The target is an ASCH domain-containing protein from Alphaproteobacteria.

Target sequence: MADTIPAITVWQPWATLIALKLKPWEFRKWPAPKSLVGRRLAIHAGARPMKKDELKELLLMLRKEGEMGTGLEVEPSIELLERCLAGLALPLSHIVCTVRLGTPILASQLPARYVDSDRINHQMFAWPMEEVRALEPPVPATGAQGFWNWKGADAHG

Starting nanobody sequence: EVQLQASGGGLVQAGGSLRLSCAASGRTFNSARMAWFRQAPGKEREFVTAITRIYGLTSYTDSVKGRFTISRDNAKNTVYLEMNSLKPEDTAVYYCATQDPDTFGPFRQPDGYNYWGQGTQVTVSS

In silico complex, binder last:
């Protein structure tokens, strides 16, 4: 196989929040495969457009619950989301960064209960997003469900 | 390795303005955020403001909001701090800071930053 790295698809604004080092945990229903822990993982922003009501809900959580309720760096995340509501477009169907995948833990084991907008109140695994390296610019890519292999890895490491 | 050179400090009367700059050299294009901290005599170093490389997202300590503006020129790998409506309580050594690209850390705390400049003195007379 040519040089590839595993990729996962994450909806916006969450993919960009990872790329900016504002979101240290990606929440999933299951632990990452052990063979991928410690390896580089590409973060692909999916094709799904951001929805204004979801952005407003996340802003409310940031303002009310802060880092404890969201797991996000509060003020820069608020600014990003406000600019998105005002028309800032984030990349869709692009690789936005690579990360080193840390050892997953149960989300209930975190000191604060972090949630993203689509998995509230479920016991989920937290995947640490470590050693983040943003792609500048992001690279176009079509994603797939689950883990998939991104063939652009040798250009962007 | 990253080296940071801060400049632009000086003596100014209350109500005045100053512009600080901080130029980074070395691994300059990989810095995810740059920040200003300050330390008044007998006090701990405190967060003033920070800006991200991508999108220019900012954070300010409450006491400077509306008076200070951070900006970044990524081509020059330089961050600026425009300080307006200066008050005697703004008197401090101002330090610029940045992080290793591989480091994660708190946005508003000193332990989120790995590289520090030597500082520039700002003195605001009443």
């Amino acid at each position: 196989m040519a040089d590839t790295i595993p990729a996962i698809t994450v909806w916006q604004p969450w993919a960009t929040l990872i790329a900016l080092k504002l979101k240290p945990w990606e929440f999933r229903k299951w632990p990452a495969p052990k063979s991928l822990v410690g390896r580089r993982l590409a973060i692909h922003a999916g094709a799904r457009p951001m929805k204004k009501d979801e952005l407003k809900e996340l802003l409310l959580m940031l303002r009310k619950e802060g880092e404890m309720g969201t797991g996000l760096e509060v003020e820069p995340s608020i600014e990003l989301l406000e600019r998105c509501l005002a028309g800032l477009a984030l990349p869709l169907s692009h690789i936005v960064c690579t990360v080193r995948l840390g050892t997953p833990i149960l989300a209930s084991q975190l000191p604060a209960r972090y949630v993203d907008s689509d998995r509230i109140n479920h016991q989920m695994f937290a995947w640490p997003m470590e050693e983040v390296r943003a792609l500048e610019p992001p690279v176009p890519a079509t994603g797939a469900q689950g883990f998939w292999n991104w063939k652009g890895a040798d250009a962007h490491g | 390795e990253v080296q940071l050179q801060a400049s632009g400090g000086g003596l100014v009367q209350a109500g005045g303005s100053l512009r600080l700059s901080c130029a980074a050299s070395g691994r300059t294009f990989n810095s995810a955020r740059m920040a200003w901290f300050r330390q008044a005599p007998g006090k701990e170093r405190e967060f003033v403001t920070a800006i991200t490389r991508i999108y220019g997202l900012t954070s300010y300590t409450d006491s400077v909001k509306g008076r200070f503006t951070i900006s970044r020129d990524n081509a020059k790998n330089t961050v600026y701090l425009e300080m307006n409506s200066l008050k005697p309580e703004d008197t401090a050594v101002y330090y610029c800071a940045t992080q290793d690209p591989d480091t994660f850390g708190p946005f508003r705390q000193p332990d989120g930053y790995n590289y520090w400049g030597q500082g520039t003195q700002v003195t605001v007379s009443s």

All structures and binding effects described here are computed predictions, not experimental measurements.

The first round makes P106G in the binder's CDR3 (numbering runs sequentially along each chain), and the variant is expected to bind more strongly than the starting design. Pro106 only grazes target Glu73, and glycine is just as loosely placed against target Glu73, Arg113 and Tyr114. The larger changes lie elsewhere in the loop. Binder Pro101 gains packing and a backbone-to-backbone hydrogen bond with target Glu131, while binder Gln99 settles against target Lys21 and binder Phe104 leaves it. Removing the rigid proline ring plausibly lets the loop reseat. This variant becomes the incumbent, the best design so far and the base for further mutations.

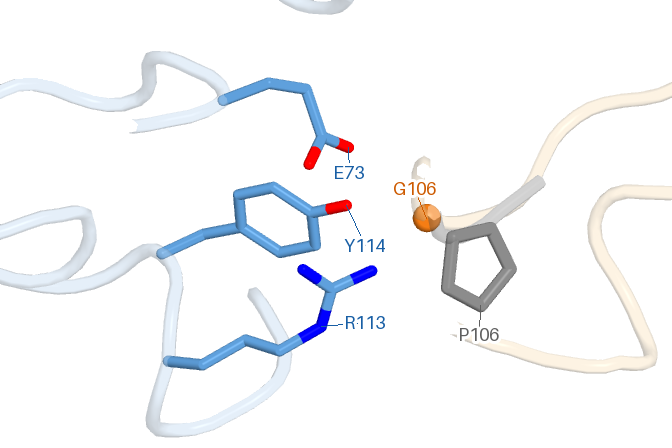
P106G near target Glu73, Arg113 and Tyr114, with the old side chain in gray, the new residue in orange and the target's residues in blue. Only one of the repeated predictions is pictured each time, with dashes for its possible hydrogen bonds; a bond that most other predictions lack is treated as absent in the text.

Think of Q99G, also in CDR3, as neutral for predicted binding. Glycine gives up the glutamine's packing on target Lys21, and binder Asp100 loses its backbone hydrogen bond to that lysine. Binder Thr103 gains a hydrogen bond there, which may compensate. The incumbent keeps Gln99.

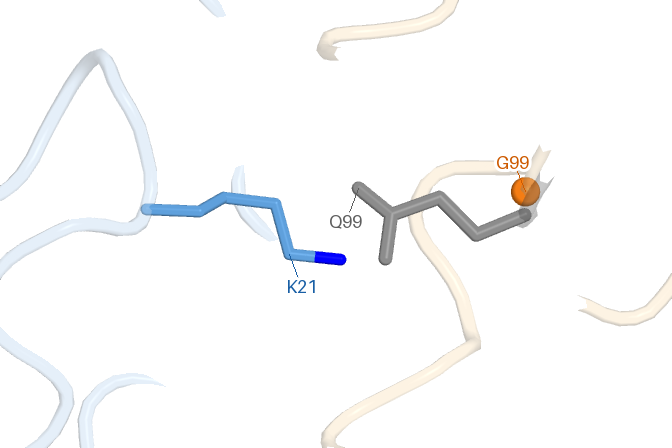
Q99G beside target Lys21.

The takeaway for G106Y is that modelled binding deteriorates. Where glycine only skims the target, tyrosine rests against target Glu67, but binder Gln99 no longer packs on target Lys21. The ring may win its contact at the cost of the loop's fit elsewhere. Gly106 stays.

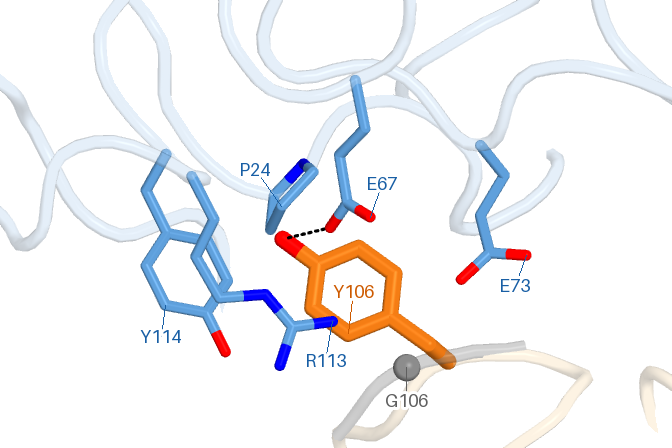
G106Y with target Pro24, Glu67, Glu73, Arg113 and Tyr114.

According to the prediction, the L57F variant binds the target far worse than the incumbent. Binder Leu57, in CDR2, nestles against Pro76, Glu79 and Leu80 on a target helix. With phenylalanine, the binder cannot be placed reliably, so there are no new contacts to interpret. A reasonable inference is that the site has too little room for a rigid aromatic ring. The mutation is dropped.

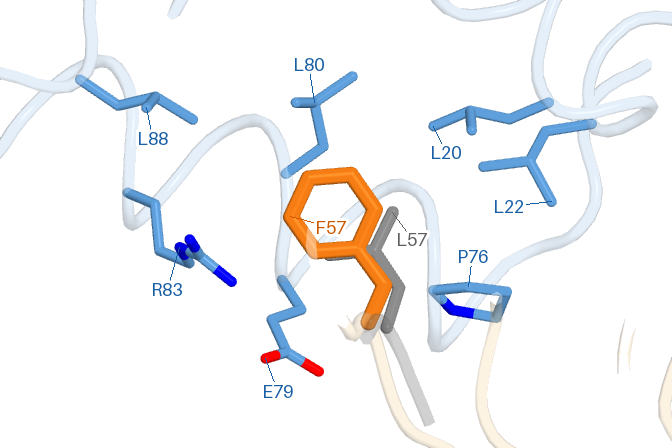
L57F among target residues including Pro76, Glu79 and Leu80.

The I54N variant is expected to show weaker binding than the incumbent. Binder Ile54, in CDR2, lies against target Leu20 and Glu136. Asparagine exchanges that packing for a hydrogen bond to Glu136. Such a bond must compete with water, and it probably does not repay the lost nonpolar contact. Ile54 is retained.

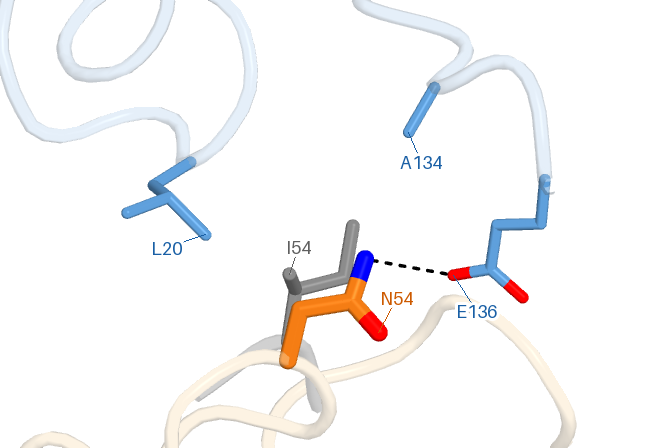
I54N with target Leu20, Ala134 and Glu136.

Think of F104R as a predicted upgrade to binding. In the incumbent, this CDR3 phenylalanine leans on target Pro24. Arginine instead forms a salt bridge with Glu130 on a target strand. The charge pair appears to outweigh both the nearby positive charge of target Arg100 and the loss of the backbone hydrogen bond from binder Asp100 to target Lys21. The incumbent is now P106G+F104R.

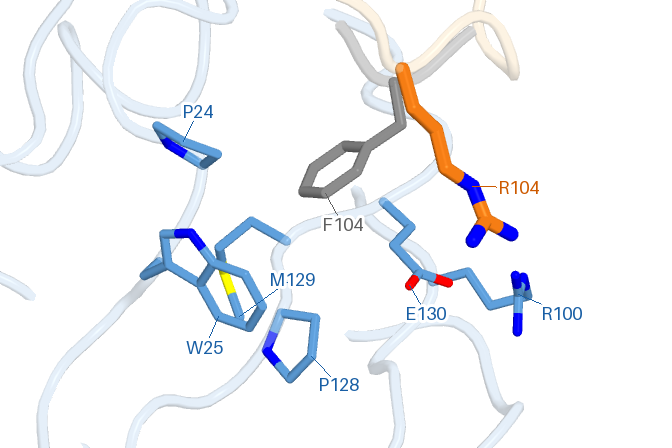
F104R among target residues including Pro24, Arg100 and Glu130.

For T103Y, the takeaway is that computed binding deteriorates sharply. Both residues make the same backbone hydrogen bond from CDR3 to target Lys21, and the only contact lost is the packing of binder Pro101 on target Glu131. The bulky ring may disturb the loop, but the contacts do not explain so large a penalty. Thr103 stays.

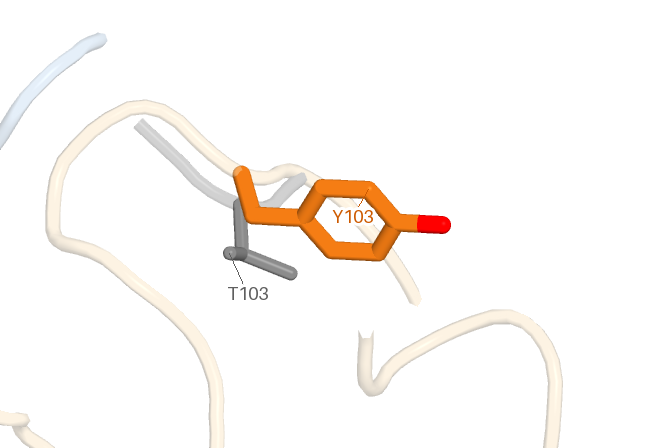
T103Y, with no target residue close enough to be drawn.

According to the prediction, the Q99D variant binds the target better than the incumbent. Binder Gln99 at this stage packs against target Lys21 and hydrogen-bonds to it. Aspartate meets the lysine with a salt bridge, and binder Asp100 regains its backbone hydrogen bond to the same residue. Matching the charge is the likely benefit, even though binder Arg33 now sits near the lysine and binder Asp102 stops packing on target Glu131. The incumbent becomes P106G+F104R+Q99D.

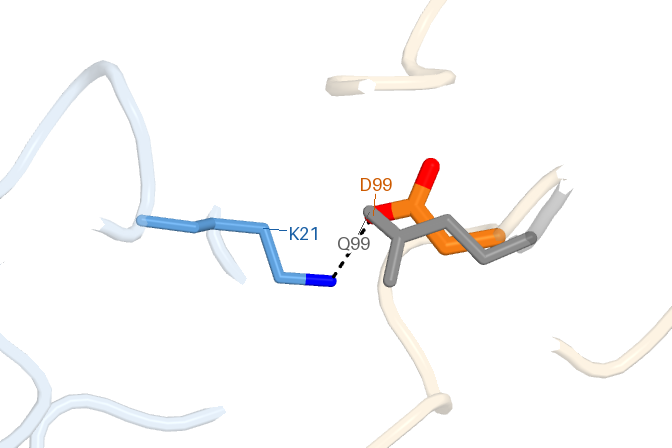
Q99D beside target Lys21.

The D99L variant is expected to bind far more weakly than the incumbent. Leucine still touches target Lys21 but cannot pair with its charge. The lysine also loses its packing with binder Ala32, its backbone hydrogen bond with binder Asp100 and its closeness to binder Arg33. This suggests that aspartate helps organize a whole cluster around Lys21, and Asp99 is kept.

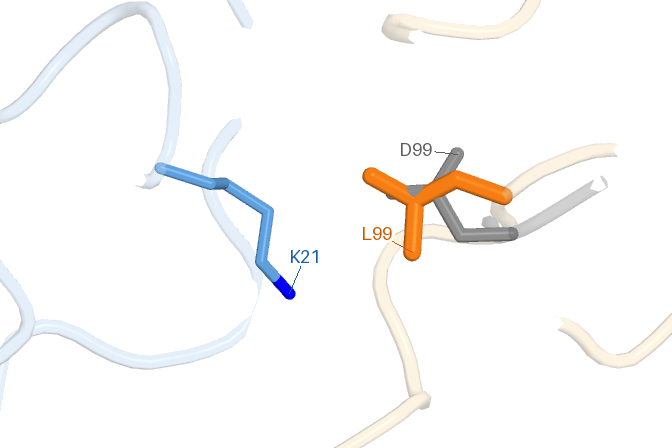
D99L beside target Lys21.

Think of L57W as a severe downgrade to predicted binding. The leucine's fit against target Pro76, Glu79 and Leu80 gives way to a complex with no dependable arrangement. Tryptophan thus behaves like phenylalanine, strengthening the inference that this spot on the helix suits a smaller, aliphatic side chain. Leu57 remains.

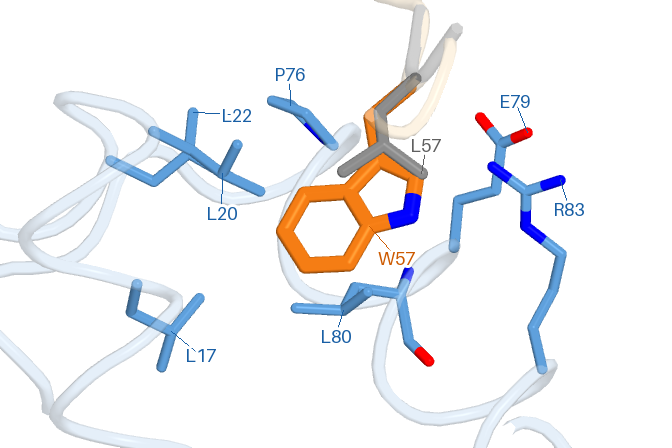
L57W laid onto the earlier design's pose, among target residues including Pro76, Glu79 and Leu80.

The takeaway for F107Y is that modelled binding holds steady. Binder Phe107, in CDR3, contacts target Leu22, Glu73 and Pro76 and makes a backbone hydrogen bond to Glu73. Tyrosine loses that bond and the Leu22 contact but keeps the other packing, while binder Ser59 gains contact with target Pro76. The changes seem to balance, and the incumbent stands.

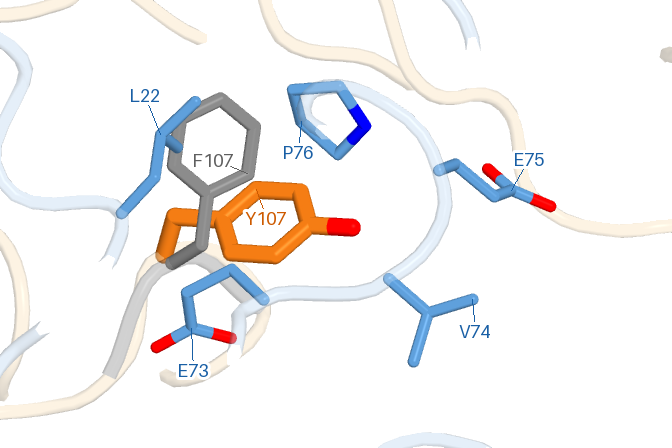
F107Y with target Leu22, Glu73, Val74, Glu75 and Pro76.

According to the prediction, the G106L variant binds about as well as the incumbent. Glycine brushes target Glu73, and leucine makes only glancing contact with target Glu67, Glu73 and Arg113. Since leucine is tolerated, the earlier gain here may owe more to removing proline than to glycine's particular flexibility. Gly106 is retained.

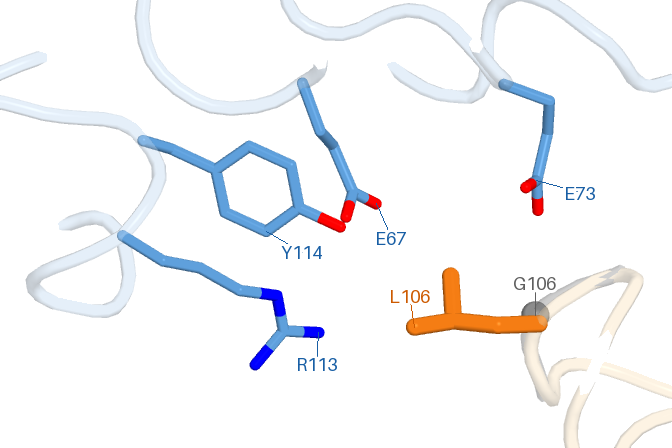
G106L with target Glu67, Glu73, Arg113 and Tyr114.

The T103S variant is expected to bind on par with the incumbent. Threonine's backbone hydrogen bond to target Lys21 fades to a marginal contact with serine. Tyrosine keeps that bond yet fares much worse, so small size probably matters more here than the bond does. The incumbent is unchanged.

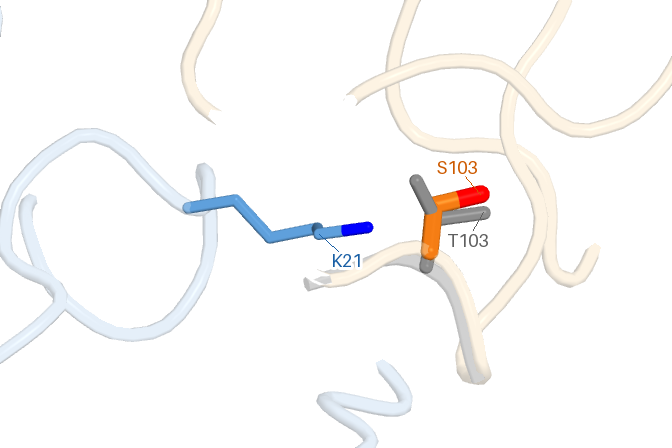
T103S beside target Lys21.

Think of N30D, in CDR1, as a neutral mutation for predicted binding. Binder Asn30 rests against target Arg133, whereas aspartate scarcely reaches it and forms no salt bridge. Binder Thr103 also loses its backbone hydrogen bond to target Lys21. Placing an opposite charge nearby does not guarantee an ion pair, and Asn30 stays.

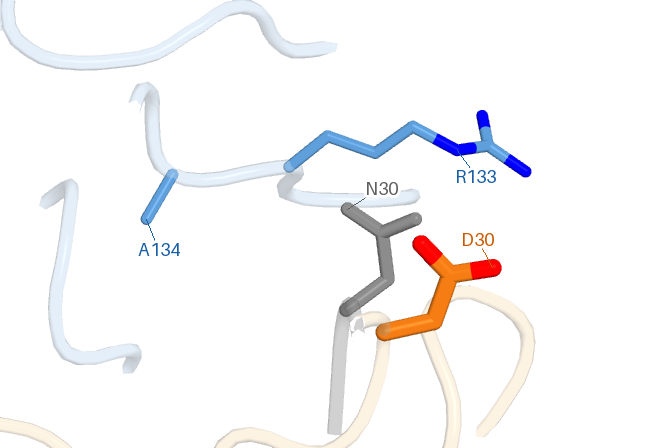
N30D with target Arg133 and Ala134.

For I54M, the takeaway is that computed binding stays level. Methionine covers target Leu20 and Glu136 as isoleucine does, although binder Tyr55 loses contact with target Leu80. Set beside the asparagine result, this suggests that position 54 needs nonpolar packing more than an exact shape. The incumbent keeps Ile54.

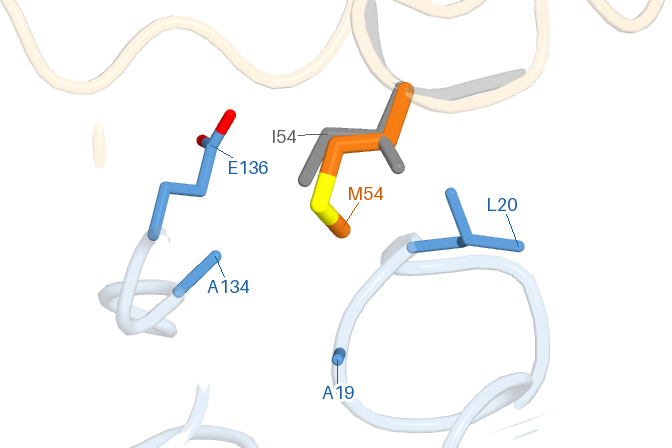
I54M with target Ala19, Leu20, Ala134 and Glu136.

According to the prediction, the Y55R variant binds far worse than the incumbent. Binder Tyr55, in CDR2, sits among target Leu20, Leu80, Leu88 and Leu90 and makes a backbone hydrogen bond to target Arg83. Arginine yields no trustworthy model of the complex. The likely cost is replacing an aromatic ring with a positive charge in a leucine-lined patch beside another arginine. Tyr55 is kept.

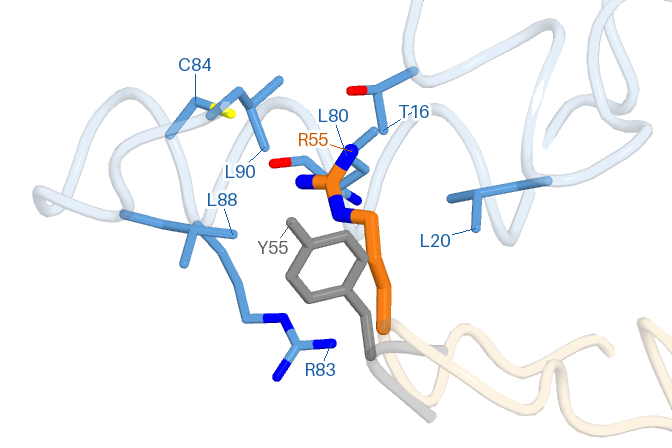
Y55R laid onto the earlier design's pose, among target residues including Leu20, Leu80, Arg83, Leu88 and Leu90.

The G56E variant is expected to match the incumbent in binding. Glycine and glutamate alike only graze target Glu79 from this CDR2 position. The added acid apparently engages the target too little to help or hinder, and the mutation is not carried forward.

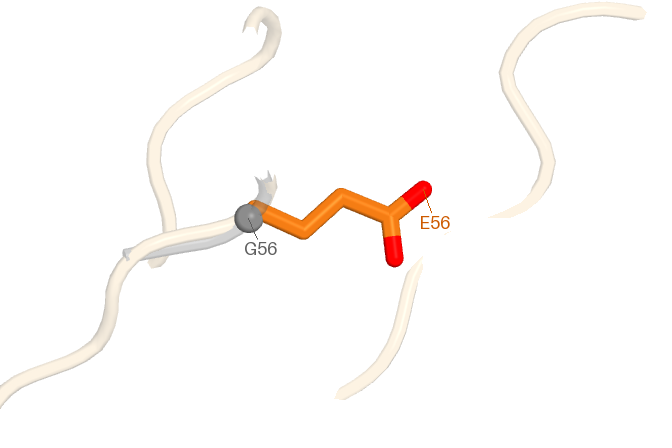
G56E, with no target residue near enough to be drawn.

Think of T58S as neutral for modelled binding. Binder Thr58, in CDR2, hydrogen-bonds to target Glu79 through both backbone and side chain. Serine keeps only the backbone bond, which suggests that the side-chain bond adds little. Thr58 remains in the incumbent.

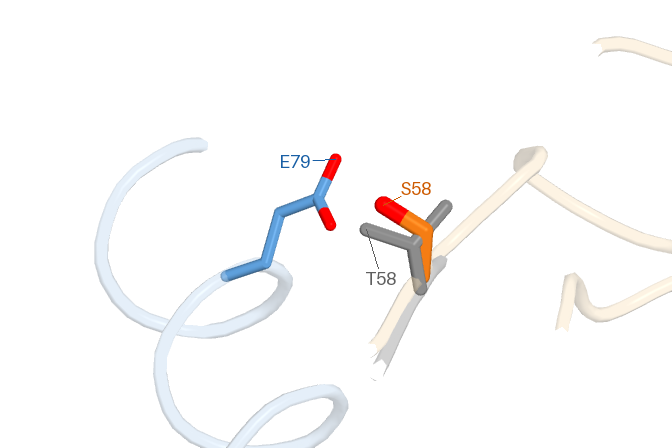
T58S beside target Glu79.

The best design overall is P106G+F104R+Q99D. It is predicted to bind far better than the starting nanobody, and its interface is modelled with confidence.

Final sequence: EVQLQASGGGLVQAGGSLRLSCAASGRTFNSARMAWFRQAPGKEREFVTAITRIYGLTSYTDSVKGRFTISRDNAKNTVYLEMNSLKPEDTAVYYCATDDPDTRGGFRQPDGYNYWGQGTQVTVSS

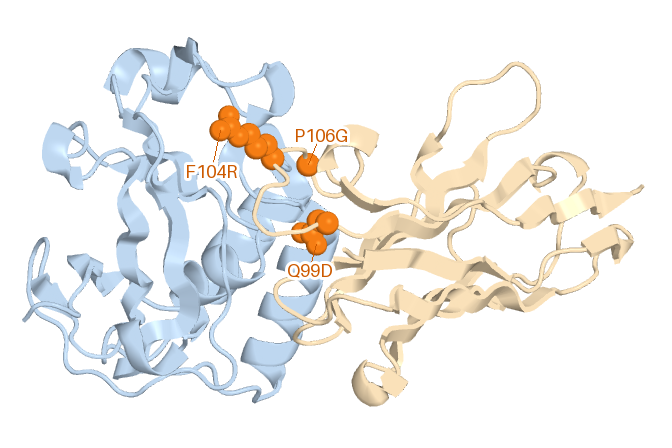
The whole final complex, with the target in pale blue, the binder in pale orange and the side chains changed by P106G+F104R+Q99D as orange spheres.

The predictions favor a binder that covers the target's nonpolar patch with CDR2. That means Tyr55 among the target's leucines, Leu57 against the helix bearing target Pro76 and Leu80, and a nonpolar residue such as isoleucine or methionine at position 54. Polar contacts surround this core, including salt bridges from binder Arg53 to target Glu136 and from binder Lys65 and Arg108 to target Glu75, though no round tests those bridges.

In CDR3, the predictions favor aspartate at 99 to pair with target Lys21, a small residue at 103, and glycine or leucine at 106, with either phenylalanine or tyrosine acceptable at 107. They also favor arginine at 104. Its salt bridge to target Glu130 is not among the final model's contacts, however, so the reason for that gain remains tentative.

The predictions weigh most heavily against aromatic rings at binder position 57, arginine at 55, tyrosine at 103 and leucine at 99. They also disfavor asparagine at 54 and proline or tyrosine at 106.